The target is a histidine phosphatase family protein from Erysipelotrichaceae.

Target sequence: MKLYVMRHGQTSRNKINHVLGRSDLPLDSTGFHQADTAGIKLGGVHFDAIYSSPLKRAYQTAQAVCRFQTNPAPILVDKRLIEQNFGIFEGIRREDETYQAEKKEYFMPFENGESYLDVAARVYHFLDDLTKESKKTRRENILITTHGGIARIIEAYFNGLSNDDFRTFFMKNCEVRVYDFPKQKSDRLKALDEFELEQLEKSIPELEKERKEMKSERWICSGCRPSDSKE

Starting minibinder: MKILKLLKKDIKKLKKLLKKLEKEKGKDKVLVEAVKKGIDKIMKLFDDIDDDNFDKKVDEIIDAIKKVVNAMKILINQ

Here is the predicted structure of the unmutated complex.
Amino acid sequence: MKLYVMRHGQTSRNKINHVLGRSDLPLDSTGFHQADTAGIKLGGVHFDAIYSSPLKRAYQTAQAVCRFQTNPAPILVDKRLIEQNFGIFEGIRREDETYQAEKKEYFMPFENGESYLDVAARVYHFLDDLTKESKKTRRENILITTHGGIARIIEAYFNGLSNDDFRTFFMKNCEVRVYDFPKQKSDRLKALDEFELEQLEKSIPELEKERKEMKSERWICSGCRPSDSKE
Amino acid sequence: MKILKLLKKDIKKLKKLLKKLEKEKGKDKVLVEAVKKGIDKIMKLFDDIDDDNFDKKVDEIIDAIKKVVNAMKILINQ
Repeated sequence: MKLYVMRHGQTSRNKINHVLGRSDLPLDSTGFHQADTAGIKLGGVHFDAIYSSPLKRAYQTAQAVCRFQTNPAPILVDKRLIEQNFGIFEGIRREDETYQAEKKEYFMPFENGESYLDVAARVYHFLDDLTKESKKTRRENILITTHGGIARIIEAYFNGLSNDDFRTFFMKNCEVRVYDFPKQKSDRLKALDEFELEQLEKSIPELEKERKEMKSERWICSGCRPSDSKE
Repeated sequence: MKILKLLKKDIKKLKKLLKKLEKEKGKDKVLVEAVKKGIDKIMKLFDDIDDDNFDKKVDEIIDAIKKVVNAMKILINQ
């Protein structure tokens, strides 16, 4: 089956090259024109499912595509498709040097925001659920309307971008990328990796239990924490 | 201490699994880099544990391990 990933149309903030993130801006007049133009081009493709980010600009883009569909599928909003939270960098110039430096941090989140790891986890969870659904129901074409940051993560999922290619990855407003879906898994390494991963997963409840017992034991042992210095 | 032994054991397993994931072609290279940076952060936090910061550092390490394990689960199932 085919997965169509579409970046939302232009907003007023895209025009001035500022970070949008979680700001819930609608499409501007150019953005609606872009979305209608893309919808006309996609009119020959029947979408069995349509998923949208909860943000207005993505939903409005999906609506434009639906206007040119014969008997369109309902637009299903999925919160996992929402743009990365850029925290304190929301609304600043994309050229800002501090922002550009911090974009290279994949594990540590932006202040008051999300890391790449946080976003990838929810996007990949969405793709995993979509894969499971494809085993139950035959679907040929699926549309996702989302954001540049999410589309970049989906590109990396399929094509394994280098760090440099990831940082420079760009989709135009209403650009569409198409992937063969689901992605095939490697069986050679999977069985061994699953065993080691299961051991790590099982250790987490043990860590949490031990940590909880330590806190309770220390609290009891130092029972007058401000005044009893048995510690 | 039992918690420190458990953490050290998990750190060793994480490093072993990362080496295998780094060799796989077709894996998300950026997510592998994020996992690597997460493990480096865990190791630095573990090395920095002292009596004054023990509770904070141990809780940060456990949270970071949970995030890294979830990311590895995603990478393995690609």

Nothing here was measured: every structure and every outcome came from a prediction model.

The first candidate carried D10A, K13I, L18F and K29T. (Throughout, residues numbered above 100 are the target's, and the rest are the binder's.) In helix 1, D10 hydrogen-bonded to S203, D10 and K13 lay against L200, and L18 had no lasting partner; K29 in helix 2 touched L161. Placed in the starting design, these mutations shifted predicted binding unfavorably. I13 reached E196, Q199 and L200, but F18 found no partner, and A10 and T29 only grazed the target. Alanine cannot replace the hydrogen bond to S203, which may have been part of the cost.

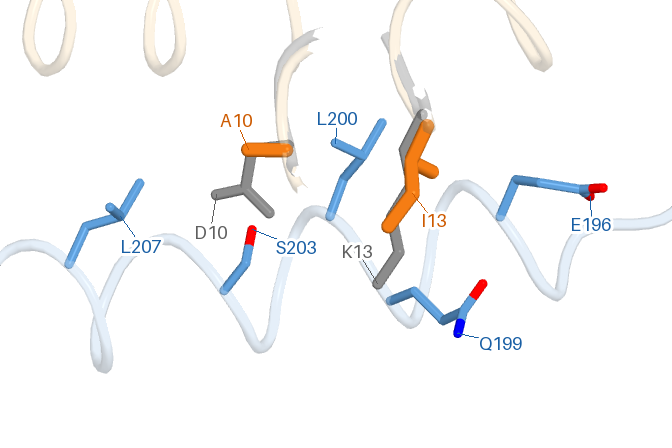
K13I and D10A near target E196, L200 and S203, with old side chains gray, new ones orange and target residues blue. Dashes in these pictures mark polar contacts in a single prediction; the discussion ignores those that don't recur across predictions.

The second candidate combined K27L, I74L and I76A. Loop residue K27 skimmed G160, while in helix 3, I74 sat against A121 and Y124, and I76 against L197. In predicted binding, this variant was improved, and it became the parent. L27 met L189, L74 kept the same partners, A76 lay by D193, and Q78 gained a hydrogen bond to the Y157 backbone. Better nonpolar fit is plausible, though no single mutation could be credited.

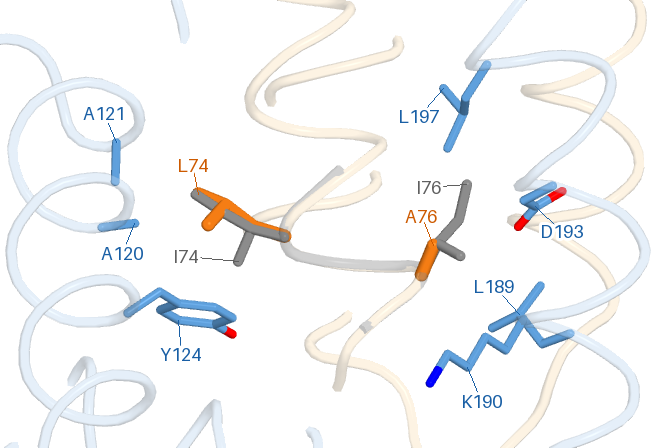
I76A and I74L near target A121, Y124, D193 and L197.

Next came M1S, D28N, E33K and L74V. M1 rested on M214, loop residue D28 hydrogen-bonded to Y116 and Y124, E33 in helix 2 lay on Y106, and L74 met A121 and Y124. Once these were made, the modelled interaction was undermined. N28 kept the hydrogen bonds and V74 added A120, but S1 disengaged, K33 left Y106, and A34 lost L117. Looser packing along helix 2 may have contributed.

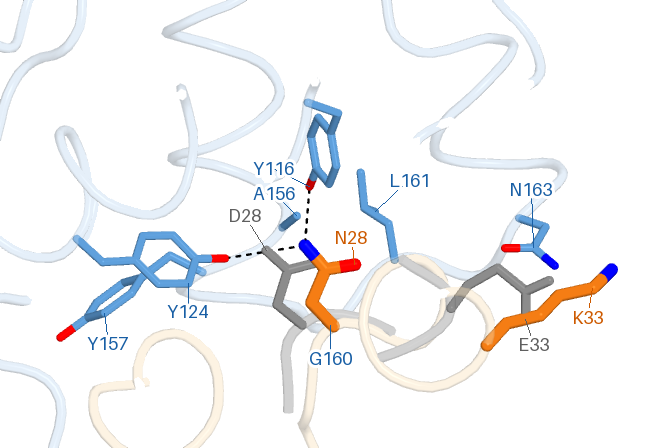
D28N and E33K near target Y116, Y124 and N163.

The fourth candidate paired M1S with D28S and D63E. M1 touched M214 and D28 the tyrosines and A156, whereas D63 in helix 3 had no regular contact. With these applied, predicted binding stayed about flat. S1 again let go, S28 kept only A156, and E63 approached the like-charged E208. The M1 contact and D28 hydrogen bonds thus looked dispensable, unless a new salt bridge from K37 to E105 compensated.

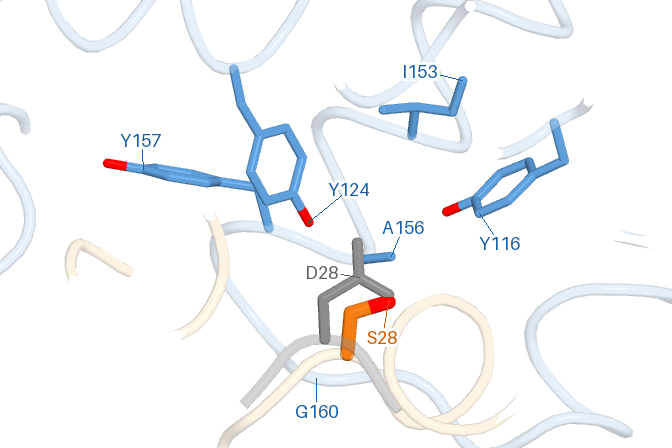
D28S near target Y116, Y124 and A156.

I3V, A34L and K66I changed a residue in each helix. I3 nestled among L207, E210 and M214, A34 faced Y106 and L117, and K66 lay along I204 while salt-bridging E208. Per the model, binding moved downward from the parent. V3 retained only E210, L34 traded L117 for F107, and I66 kept only I204. Lost hydrophobic reach, a lost charge pair or added bulk at position 34 could each have been responsible.

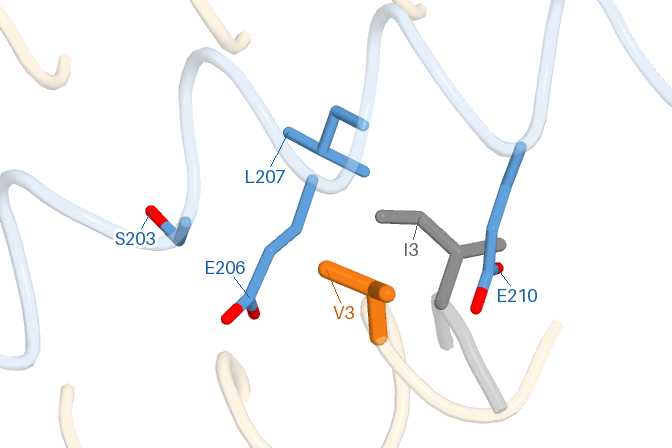
I3V near target L207 and E210, with the old binder laid onto the new pose.

K73R was tried alone, at a helix 3 lysine that formed a salt bridge with E201. It shifted predicted binding favorably and was carried forward. R73 bridged both E194 and E201 and lay against L197. Arginine reaches slightly farther than lysine and spreads its charge over a broad guanidinium group, which probably suited these glutamates, spaced two helical turns apart.

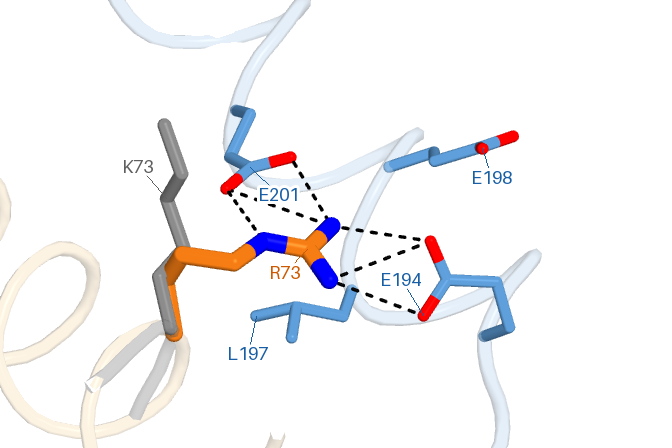
K73R near target E194, L197 and E201.

The seventh candidate carried D10V, D28N and K29Y. D10 bonded to S203 beside L200, D28 bonded to Y116 and Y124, and K29 lay on L161 and S162. This variant's predicted binding was impaired. V10 made only glancing contact, N28 held just Y124, and Y29 touched S162 while its backbone bonded to L161. As in the first candidate, a nonpolar residue 10 accompanied a decline, but both candidates also replaced K29, so the cause stayed ambiguous.

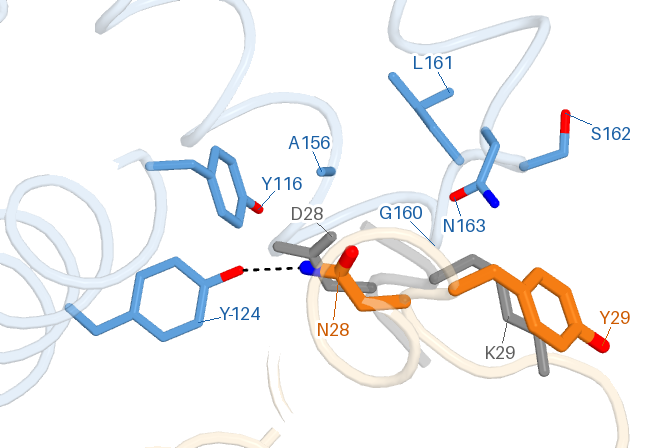
D28N and K29Y near target Y116, Y124, L161 and S162.

L27K, V30P and A76L followed. L27 touched L189, V30 at the start of helix 2 sat among Y106, Y116, N163 and F166, and A76 brushed L189, L192 and L197. After these mutations, the computed interaction was roughly preserved, and the parent stayed. K27 left L189, P30 kept the aromatic partners, and L76 met D193 and L197. D28 exchanged its tyrosine bonds for one to the N163 backbone, suggesting an adaptable loop.

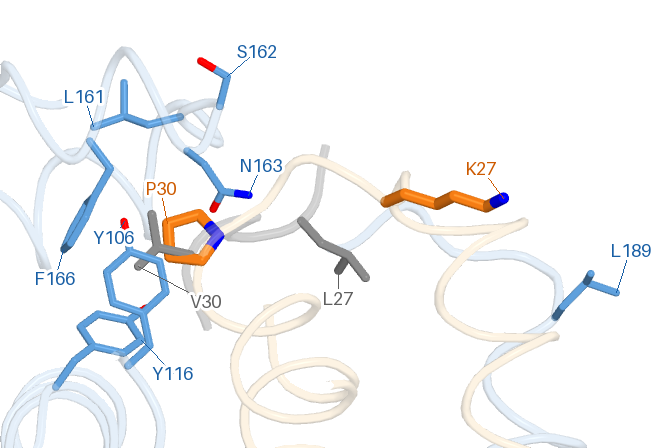
V30P and L27K near target Y106, Y116, F166 and L189.

The ninth candidate brought together L6M, K29R, K37Q and A64F. L6 in helix 1 touched L207 and E210; in helix 2, K29 touched L161 and S162, and K37 touched E105; A64 in helix 3 faced F107. With these applied, predicted binding went up, and all four entered the parent. M6 added E206, R29 kept its partners, and F64 covered F107 and M108. Q37 hydrogen-bonded to the backbone of K104, Y106 and F107, while K41 gained a salt bridge to E105. An amide can both donate and accept hydrogen bonds, and a phenyl ring buries more surface than a methyl, so a firmer grip on this target loop was a likely explanation, though no mutation was isolated.

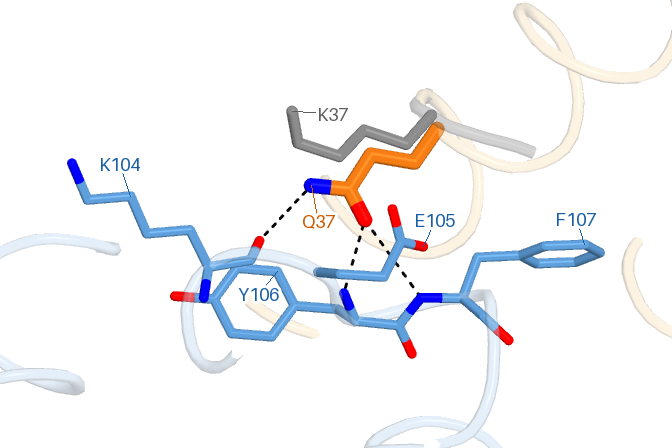
K37Q beside target K104, E105, Y106 and F107.

L14T, L17N and L27Q made three leucines polar. In helix 1, L14 lay on L200, and L17 on L192, E196 and L197; L27 by then only skimmed G160. According to the model, binding moved downward. T14 scarcely reached L200, N17 kept only a hydrogen bond to E196, and Q27 touched L189. Since position 27 had tolerated lysine, the likelier cost was uncovering the target's leucines opposite helix 1.

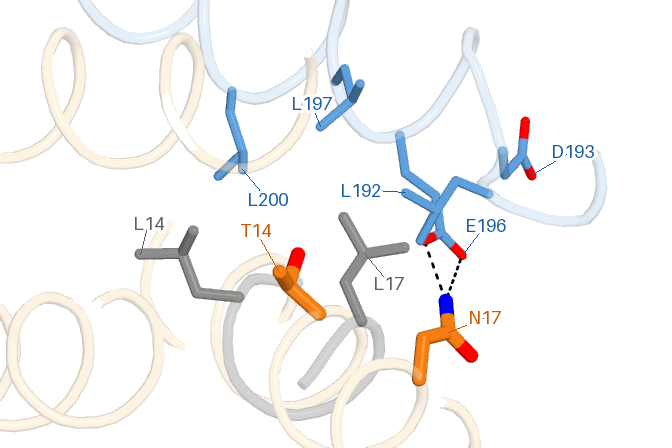
L17N and L14T near target L192, E196, L197 and L200.

K16R altered a helix 1 lysine that salt-bridged E196. It left predicted binding about where it was, and was not kept. R16 formed the same bridge. Unlike R73, it found no additional acidic partner, which may explain the difference.

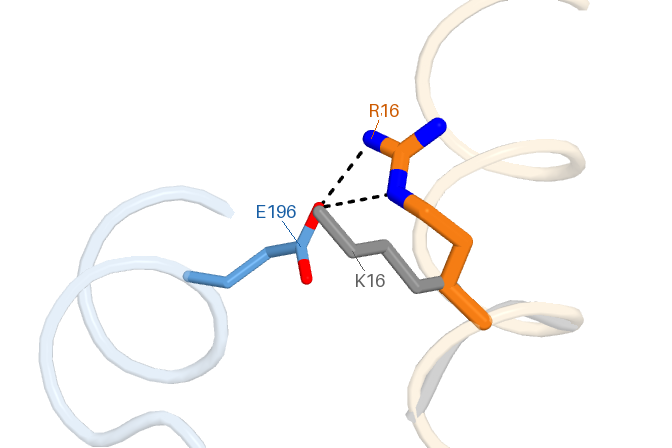
K16R beside target E196.

The twelfth candidate combined L4V, L21M, E24L and D28N. In helix 1, L4 had no persistent contact and L21 touched L192; in the following loop, E24 lay by R188 and A191, and D28 bonded to the tyrosines. In predicted binding, the variant was essentially unchanged. V4 stayed free, M21 and L24 touched L192, and N28 kept the hydrogen bonds. This argued against blaming D28N alone for the earlier declines.

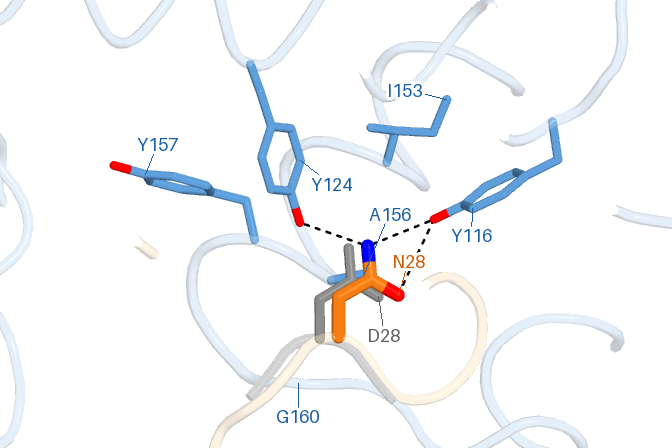
D28N near target Y116, Y124 and A156.

V30M replaced the valine seated against Y106, Y116 and F166. Once it was made, the modelled interaction remained much like the parent's. M30 touched the same rings, while D28 and L31 lost Y116. As with proline, this aromatic patch seemed to accept another nonpolar shape without rewarding it.

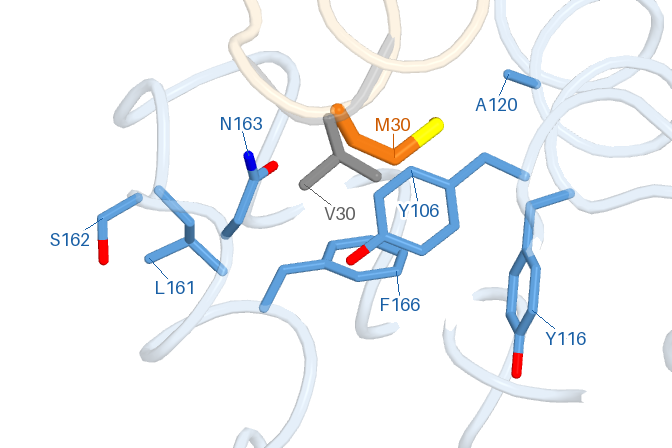
V30M near target Y106, Y116 and F166.

M1K, A34L and V68I came next. M1 touched M214 and S229, A34 faced Y106 and L117, and V68 in helix 3 touched F107. With these applied, predicted binding went down. K1 disengaged, I68 kept F107, and L34 added F107 and Y116. Both candidates containing A34L had declined, whereas losing the M1 contact had once been tolerated. Leucine may have crowded this spot, although the contacts alone did not show that.

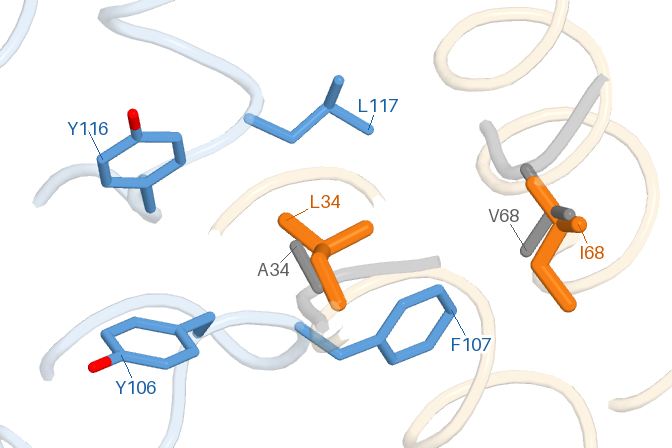
A34L and V68I near target Y106, F107, Y116 and L117.

The fifteenth candidate carried G38T, D55E, V58G and Q78E. G38 in helix 2 grazed F107; in helix 3, D55 salt-bridged R211 and R218, and V58 brushed R211; terminal Q78 lay on Y124 and Y157. Per the model, binding moved sharply downward. T38 made only faint contacts, E55 still touched R211 but lost the salt bridges, and G58 touched nothing. E78 left the tyrosines to pair with K183 and R188, and I3 lost L207. The new charge pairs apparently could not offset these losses, and glycine may also have loosened helix 3.

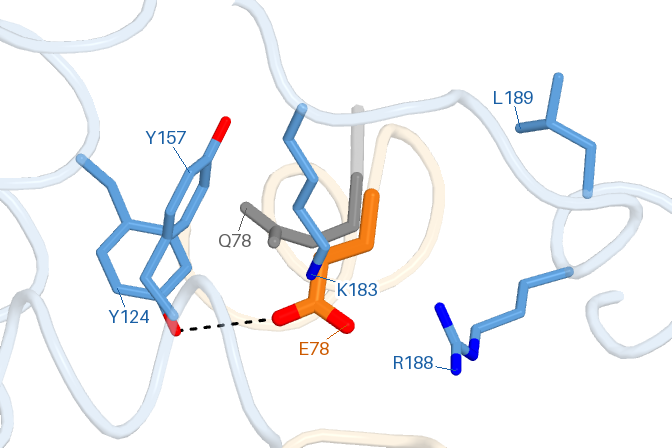
Q78E near target Y124, Y157, K183 and R188.

The best design overall was the ninth candidate, carrying L6M, K27L, K29R, K37Q, A64F, K73R, I74L and I76A. It was predicted to bind far better than the starting design, with a confidently modelled interface.

Final sequence: MKILKMLKKDIKKLKKLLKKLEKEKGLDRVLVEAVKQGIDKIMKLFDDIDDDNFDKKVDEIIDFIKKVVNAMRLLANQ

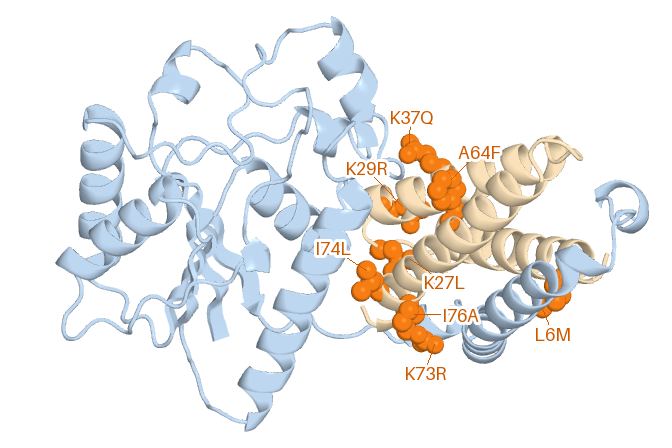
The whole final complex, with the target pale blue, the binder pale orange and side chains that differ from the start as orange spheres.

The predictions favor a binder that covers two regions of this target. Along the helical stretch bearing L192, L197, L200, I204, L207 and M214, they favor sizeable nonpolar side chains such as I3, M6, L14, L17 and I62, bordered by complementary polar groups: D10 for S203, D55 and D59 for R211 and its basic neighbors, K66 for E208, and R73 for E194 and E201. Only R73 was shown to improve the prediction by itself.

At the aromatic region around Y106, F107, Y116 and Y124, they favor a nonpolar residue at 30, a small one at 34, an amide at 37 for the target backbone, an aromatic ring at 64 and leucine at 74. Positions 16, 27, 28 and 30 tolerated substitution. The changes to avoid, all inferred from combined mutations, are nonpolar residues at 10, polar ones at 14 and 17, bulk at 34, and any that give up the salt bridges at 55 and 66 or put glycine within helix 3.